# Fitting a nanobody to an EfeO-type cupredoxin-like domain

The surface this nanobody covers is a patch of strands and loops, where nonpolar side chains sit beside acidic ones and exposed backbone. It belongs to an EfeO-type cupredoxin-like domain-containing protein from Sulfitobacter. Every structure here is a model, so every effect on binding is a prediction rather than a measurement.

The target sequence: MLSSYRKSAGALALALSVCAASAMAENRNVLIVDGAYFPALSHVQPGDQVVFTNNATGSHTITGEGDAWTSDAIPVNGSYTLDITAETPTTFSGQTLEEPAFEGAISFD

The starting nanobody: QVQLQESGGGLVQAGGSLRLSCAVSGIRVSELVTYWYRQAPGKQRELVAIINEDVPYPYADSAKGRFTISRDNTKNTVYLQMDNLKPEDTAVYYCNAFRRGSVYWGQGTQVTVSS

Predicted complex (target, then binder):
């Protein structure tokens, strides 16, 4: 079972069907506040999830660099879960109504 | 290269005031989103305040009305003014900044509030 989930083993990936690594994934929490993401930079690996929680005063939409992904509108006190892959762009940005746009990032280190 | 250096911590009696400074070098402070957060012994790190585009966001409920974040672009420094200090404010206070996918850290400054 666990050997089929080892995403870091390239030879195993070629020999086995790709399975979601969510059973081994870690959740990274990002708080959306007025004017910023907290933390602004999250350290992740492919297979992790980033959970955004909207604690700002208005609805917030996040877009990954190059429109690679979007959360659509996250209501106040709502959340959005981003599944991280090796192709997920490292920056994202968004805006809460009447606030300046602001940026966050992920790092694969 | 970008560096952040905190100062202004120390020992203060309850009800007193301190002003923390985060001196920035290597980049204009106006290009950063700057955070103050704190960590008390045995507690999780807590966001205190943010300044972005000269707009302050006091965040922590315990700090609202008592703490004020500000920025002086001529001194390239971000401040945290802390008034009416309480023993519960005892913590290491950290300055942290973000710009275009890069994060910068200060070393932290100890604030100790005696009763």
């Amino acid at each position: 079972m666990l050997s089929s989930y080892r995403k870091s083993a390239g030879a195993l990936a070629l020999a086995l069907s790709v399975c979601a690594a969510s059973a081994m994934a870690e959740n990274r929490n990002v708080l959306i506040v007025d004017g910023a993401y907290f933390p602004a930079l999250s350290h992740v690996q492919p297979g992790d999830q980033v959970v955004f929680t909207n604690n700002a005063t208005g609805s917030h939409t996040i877009t990954g660099e190059g429109d690679a992904w979007t959360s659509d509108a996250i209501p106040v006190n709502g959340s959005y879960t981003l599944d991280i892959t090796a192709e997920t762009p490292t920056t994202f940005s968004g805006q809460t109504l009447e606030e300046p746009a602001f940026e966050g990032a992920i790092s694969f280190d | 290269q970008v560096q952040l250096q905190e100062s202004g911590g120390g020992l203060v009696q309850a009800g007193g005031s301190l002003r923390l400074s985060c001196a920035v070098s290597g980049i204009r402070v106006s290009e950063l989103v700057t955070y103050w957060y704190r960590q008390a012994p045995g507690k999780q790190r807590e966001l205190v305040a943010i300044i972005n585009e000269d707009v302050p966001y006091p965040y922590a409920d315990s700090a609202k009305g008592r703490f004020t974040i500000s920025r002086d672009n001529t001194k390239n420094t971000v401040y945290l003014q802390m008034d009416n200090l309480k023993p519960e404010d005892t913590a290491v206070y950290y300055c942290n900044a973000f710009r275009r996918g890069s994060v910068y850290w200060g070393q932290g400054t100890q604030v100790t509030v005696s009763s």

Residues are numbered sequentially along each chain, not by an antibody scheme. At the outset, the binder's CDR1 and framework meet target F38 and its neighbors, CDR2 reaches target V33 to A36 and the E99–P100 loop, and CDR3 lies against target A40, L41 and E103 to A105. Replacements always refer to the binder. Each variant is compared with the reference, the best design so far.

## D54Y and R99G

Does the D54Y and R99G variant make a better predicted binder than the starting design? No, a far poorer one. Neither D54 in CDR2 nor R99 in CDR3 has a steady target contact beforehand, yet the variant yields no reliable pose. Lost contacts cannot explain this, though altered loop shapes might.

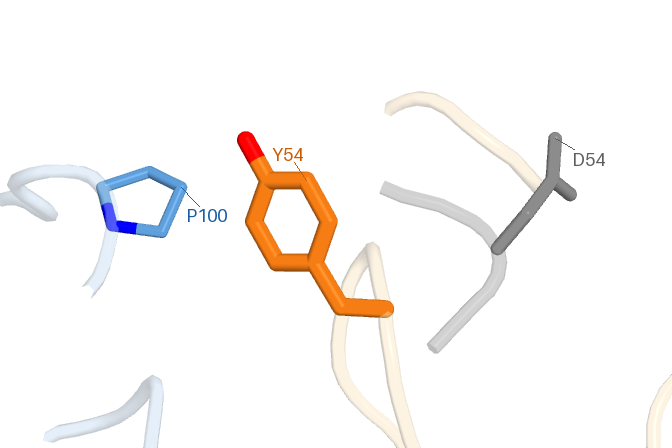
D54Y near target P100, with the old side chain in gray, the new one in orange and target residues in blue. Throughout, dashed lines are the polar contacts of just the one model drawn; only those that persist from model to model count as bonds in the text.

## I50F and Y59F

Would I50F and Y59F leave modeled binding unaffected? No, it drops sharply, and the model cannot place the binder with confidence. In the reference, CDR2's I50 rests on target V33 and A36, while Y59 touches target L31 and V33 and hydrogen-bonds to target N55. Phenylalanine adds bulk at 50 and removes the hydroxyl at 59, and either could be the trouble.

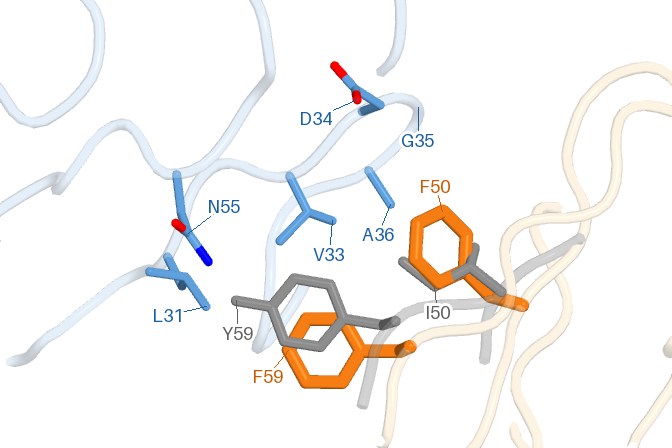
I50F and Y59F with target L31, V33 to A36 and N55.

## E53P and V103E

Do E53P and V103E leave predicted affinity where it is? No, it increases. In CDR2, proline gives up E53's contact with target P100. In CDR3, glutamate leans on target L41 just as valine does. Binder V55 picks up target G35, while I50 loses target V33 and Y57 loses target G35.

These contacts offer no clear reason for the gain, although proline may stiffen CDR2 and removes a negative charge near an acidic loop. Both replacements enter the reference.

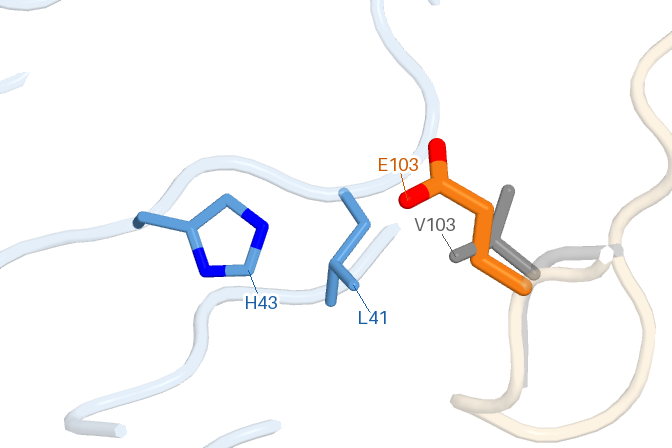
V103E beside target L41 and H43.

## P56R and P58V

Do P56R and P58V tend to improve or spoil predicted binding? They improve it. Neither CDR2 proline holds a steady contact, whereas R56 forms a salt bridge with target E99 and V58 settles against target V33. The pose shifts: binder N52 and D54 now pack against target G35 and P100 respectively, while V55 leaves target G35 and Y59 leaves target V33.

Pairing opposite charges and bringing two nonpolar groups together are both plausible gains. The pair is carried forward.

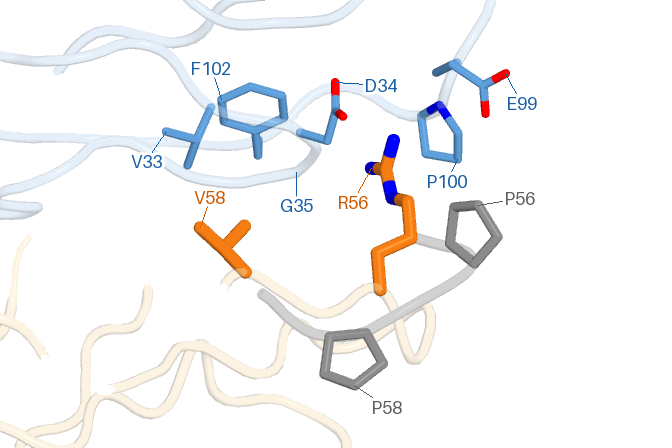
P56R and P58V near target V33, D34, G35 and E99, with the old binder overlaid on the new pose.

## N52A and V58A

What is the computed binding outcome of N52A and V58A? A large reduction. The smaller CDR2 side chains still touch target G35 and V33 respectively, but A52 cannot make asparagine's hydrogen bond to the G35 backbone. The binder shifts, D54 leaves target P100, and R56 trades its salt bridge with target E99 for contact with G35. The original pair probably helps hold the loop in register.

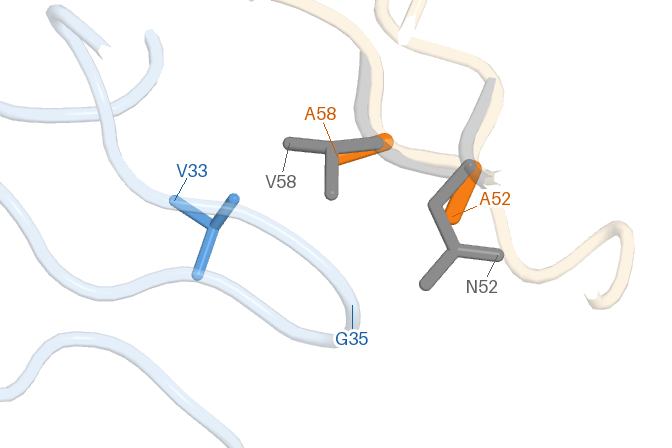
N52A and V58A by target G35 and V33, with the old binder overlaid on the new pose.

## V29A and V33L

Is the V29A and V33L variant predicted to be better, worse or equivalent? Worse. Position 29 in CDR1 has no steady contact in either form. Binder V33 only grazes target G35 and A36, whereas leucine presses on A36, and binder F98 adds target L41. Extra contact evidently need not help, and the longer leucine may fit this spot poorly.

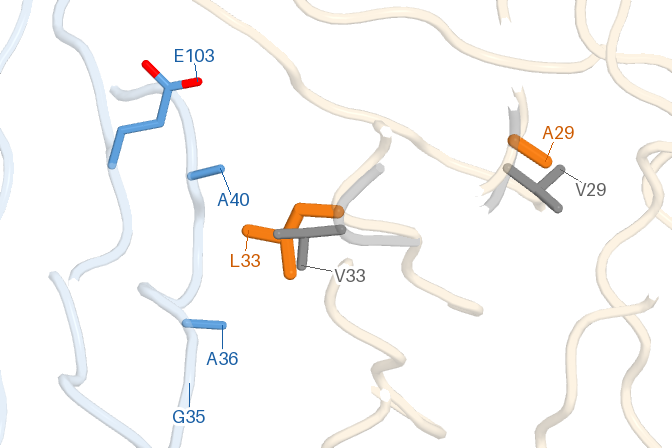
V33L and V29A with target G35, A36, A40 and E103.

## R56K and E103N

Is the modeled binder any better with R56K and E103N? No, it is much poorer. Lysine keeps the salt bridge to target E99 and also touches target D34, while asparagine stays against target L41, so the contacts do not account for the loss. Arginine's broader charged group may matter, or the charge on binder E103, but this pair cannot separate them.

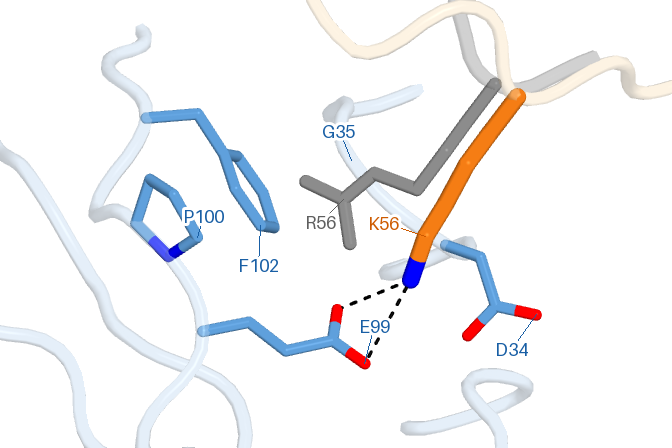
R56K among target D34, G35, E99, P100 and F102.

## R99G and S102R

Is predicted binding unaffected by R99G and S102R? No, it rises. Neither CDR3 position contacts the target steadily, before or after, but binder G101 between them gains a backbone hydrogen bond to target E103. Glycine may let the loop bend into a more suitable shape.

Both replacements join the reference. R99G also appears in the much poorer variant with D54Y, so its company or background seems to matter.

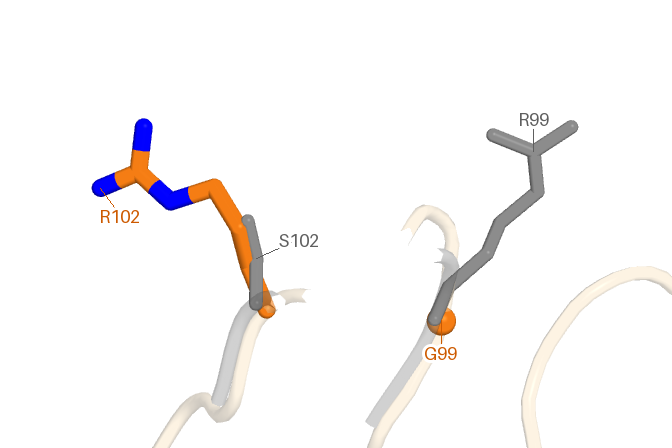
R99G and S102R, with no target residue close enough to draw.

## Y35G and I50L

Does modeled affinity stay intact with Y35G and I50L? No, it falls steeply, and no dependable pose emerges. In the reference, CDR1's Y35 hydrogen-bonds to the backbone of target Y37 and lies against target A40, while I50 only brushes target V33 and A36. Deleting the tyrosine side chain is the likelier cause, though leucine's different branching could contribute.

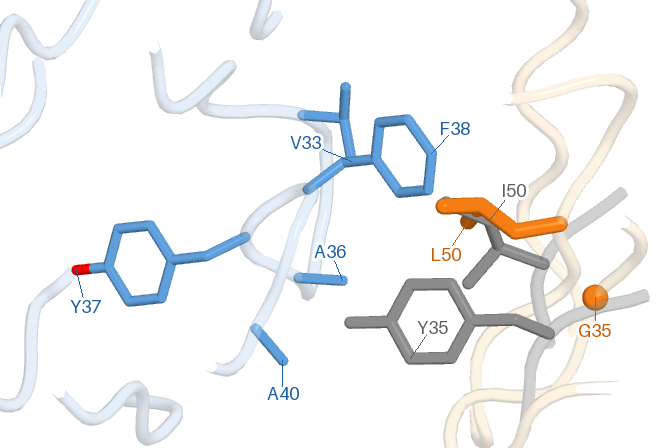
Y35G and I50L facing target V33, A36, Y37, F38 and A40.

## R56T and G101P

Do R56T and G101P help or harm predicted binding? They harm it badly, leaving the binder's placement uncertain. Threonine has neither the reach nor the charge for R56's salt bridge to target E99. Proline restricts CDR3 and lacks a backbone NH, just where G101 hydrogen-bonds to target E103. Two polar links are put at risk together.

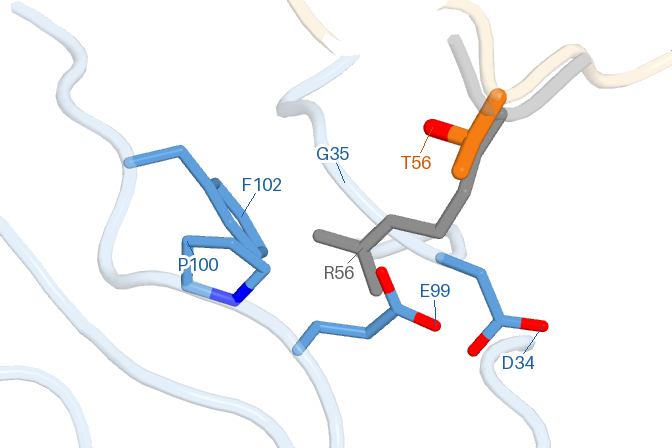
R56T near target D34, G35, E99, P100 and F102.

## V29A and D54Y

What do V29A and D54Y do to computed binding? They bring no meaningful shift. A29 makes no steady contact, and Y54 rests on target P100 as aspartate does. Binder R56 packs less against target E99 but gains contact and a salt bridge with target D34, and F98 adds target L41.

The reference stays. Both replacements seem tolerable here, which points toward V33L as the liability in the earlier V29A variant.

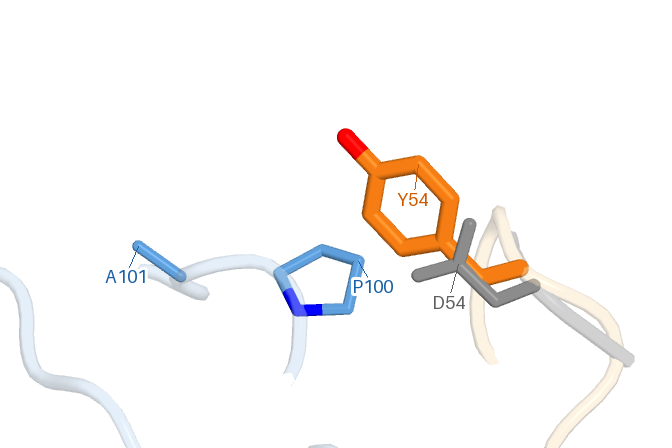
D54Y beside target P100 and A101.

## Y35V and N52T

Better, worse or equivalent: how are Y35V and N52T expected to bind? Worse. Binder V35 merely skims target F38, losing tyrosine's hold on target A40 and the Y37 backbone. T52 touches target G35 without hydrogen-bonding to it, and binder D54 leaves target P100.

New contacts from binder I50, R56 and F98, to target F38, D34 and L41 respectively, do not compensate. The two missing hydrogen bonds are a likely reason.

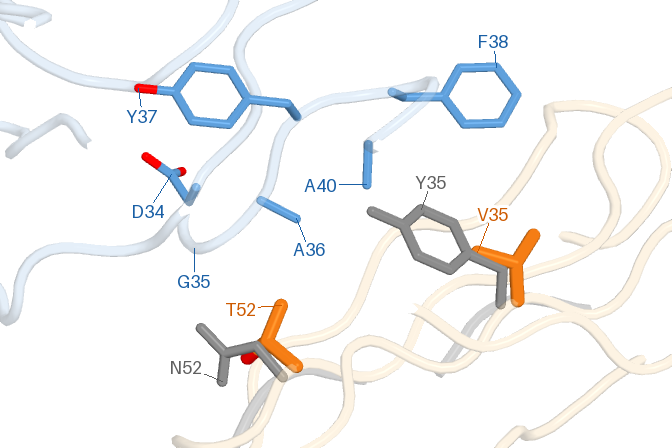
N52T and Y35V along target D34 to F38 and A40.

## I50Y and R56L

Do I50Y and R56L give a better predicted binder? No, a poorer one. Tyrosine reaches much further than isoleucine, covering target V33, D34 and A36 and hydrogen-bonding to the D34 backbone. Binder Y35 also gains target A36. However, L56 has no steady contact, so the salt bridge to target E99 disappears, and binder V58 loses target V33. Those losses may outweigh whatever tyrosine adds.

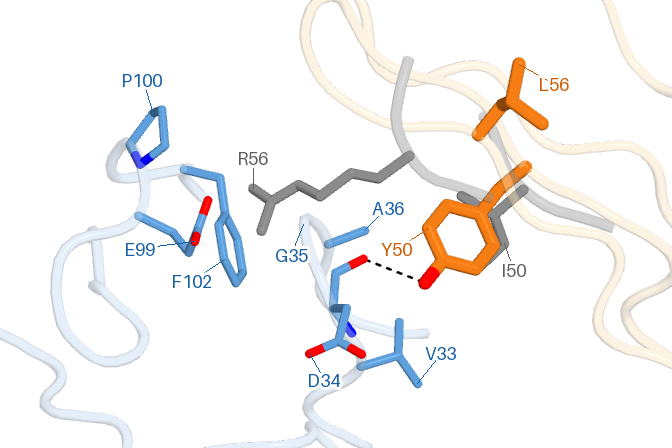
I50Y and R56L with target V33 to A36, E99, P100 and F102.

## V33T and Y57I

Would V33T and Y57I leave expected binding unchanged? No, it rises. Threonine, close to valine in size but more polar, only brushes target A36. Binder Y57, which initially contacts the target, has no steady partner by now, and neither does I57. The visible gain is firmer contact between binder I50 and target A36, too little to explain the result with certainty. This variant becomes the reference.

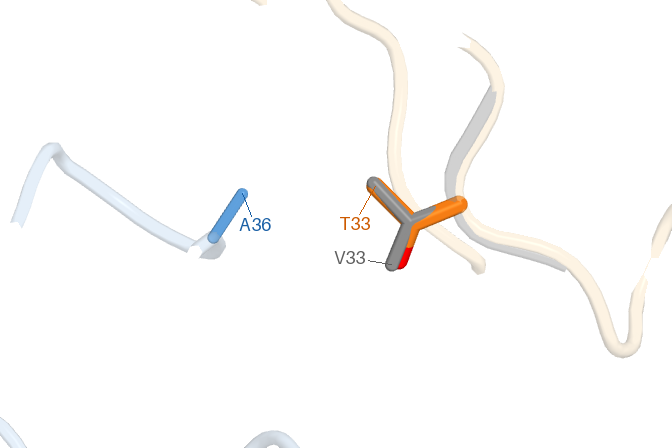
V33T beside target A36, with the old binder overlaid on the new pose.

## T33L and G101K

Is computed affinity preserved with T33L and G101K? No, it drops heavily. Leucine again presses on target A36, which threonine only grazes. Binder G101 lightly touches target T91, E103 and A105, whereas lysine lies against T91 and forms a salt bridge with target E65. Despite that bridge, crowding at 33 or the loss of glycine's flexibility in CDR3 may be costly.

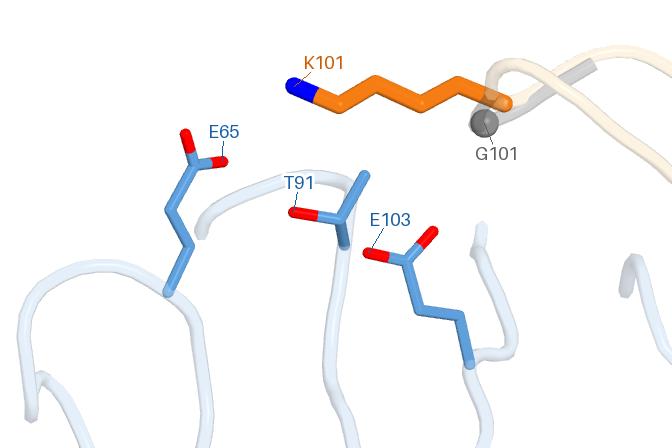
G101K with target E65, T91 and E103.

## D54F and F98W

Do D54F and F98W improve or spoil modeled binding? They spoil it severely. F54 keeps the contact with target P100. In CDR3, F98 spans target A40, L41, E103, G104 and A105, but tryptophan loses E103 and G104. Since tyrosine is tolerated at 54 in an earlier variant, the larger ring at 98 is the likelier culprit.

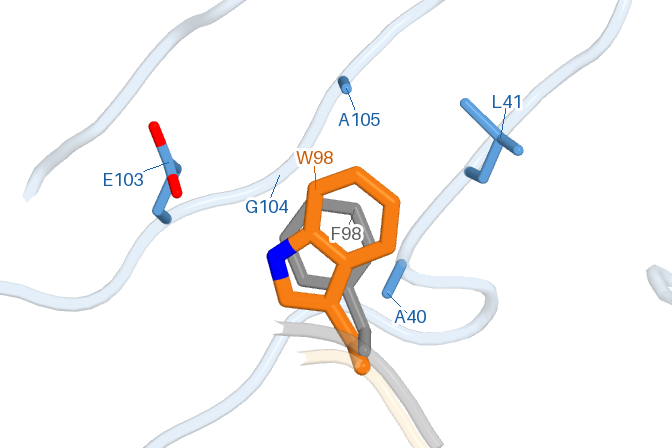
F98W against target A40, L41, E103, G104 and A105.

## What this target wants

The best design carries V33T, E53P, P56R, Y57I, P58V, R99G, S102R and V103E. It is predicted to bind far better than the starting nanobody, with a confidently modeled interface.

Its sequence: QVQLQESGGGLVQAGGSLRLSCAVSGIRVSELTTYWYRQAPGKQRELVAIINPDVRIVYADSAKGRFTISRDNTKNTVYLQMDNLKPEDTAVYYCNAFGRGREYWGQGTQVTVSS

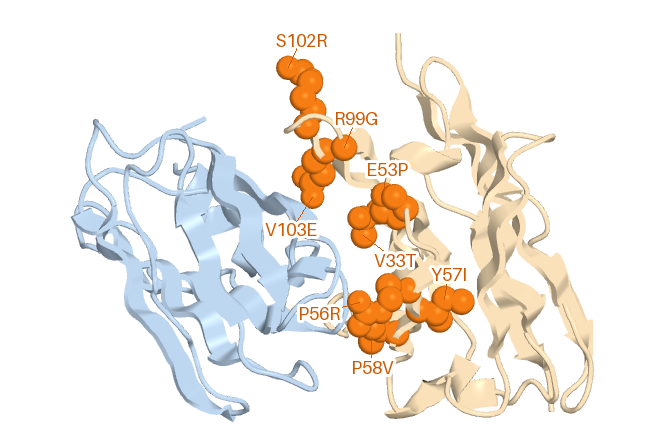
The final complex, with the target in pale blue, the binder in pale orange and side chains that differ from the start as orange spheres.

Because replacements come in pairs, the lessons for single positions are inferences. The predictions favor two aromatic anchors on the binder: Y35, which covers target Y37, F38 and A40 and hydrogen-bonds to the Y37 backbone, and F98, which spans target A40, L41 and E103 to A105. Framework residues Y37 and L47 add packing against target F38.

In CDR2, they favor asparagine at 52 for the backbone of target G35, and arginine at 56, which in the best design forms salt bridges with both target D34 and E99. Medium-sized nonpolar side chains complete the fit, with I50 on target A36 and V58 on target V33 and D34. At the edges, binder D54 meets target P100 and binder E103 meets target L41.

The models also favor a compact residue at binder position 33 and glycine at 101. They argue against shrinking Y35, enlarging F98, replacing N52 or R56, and putting leucine at 33, even when such a change brings new contacts.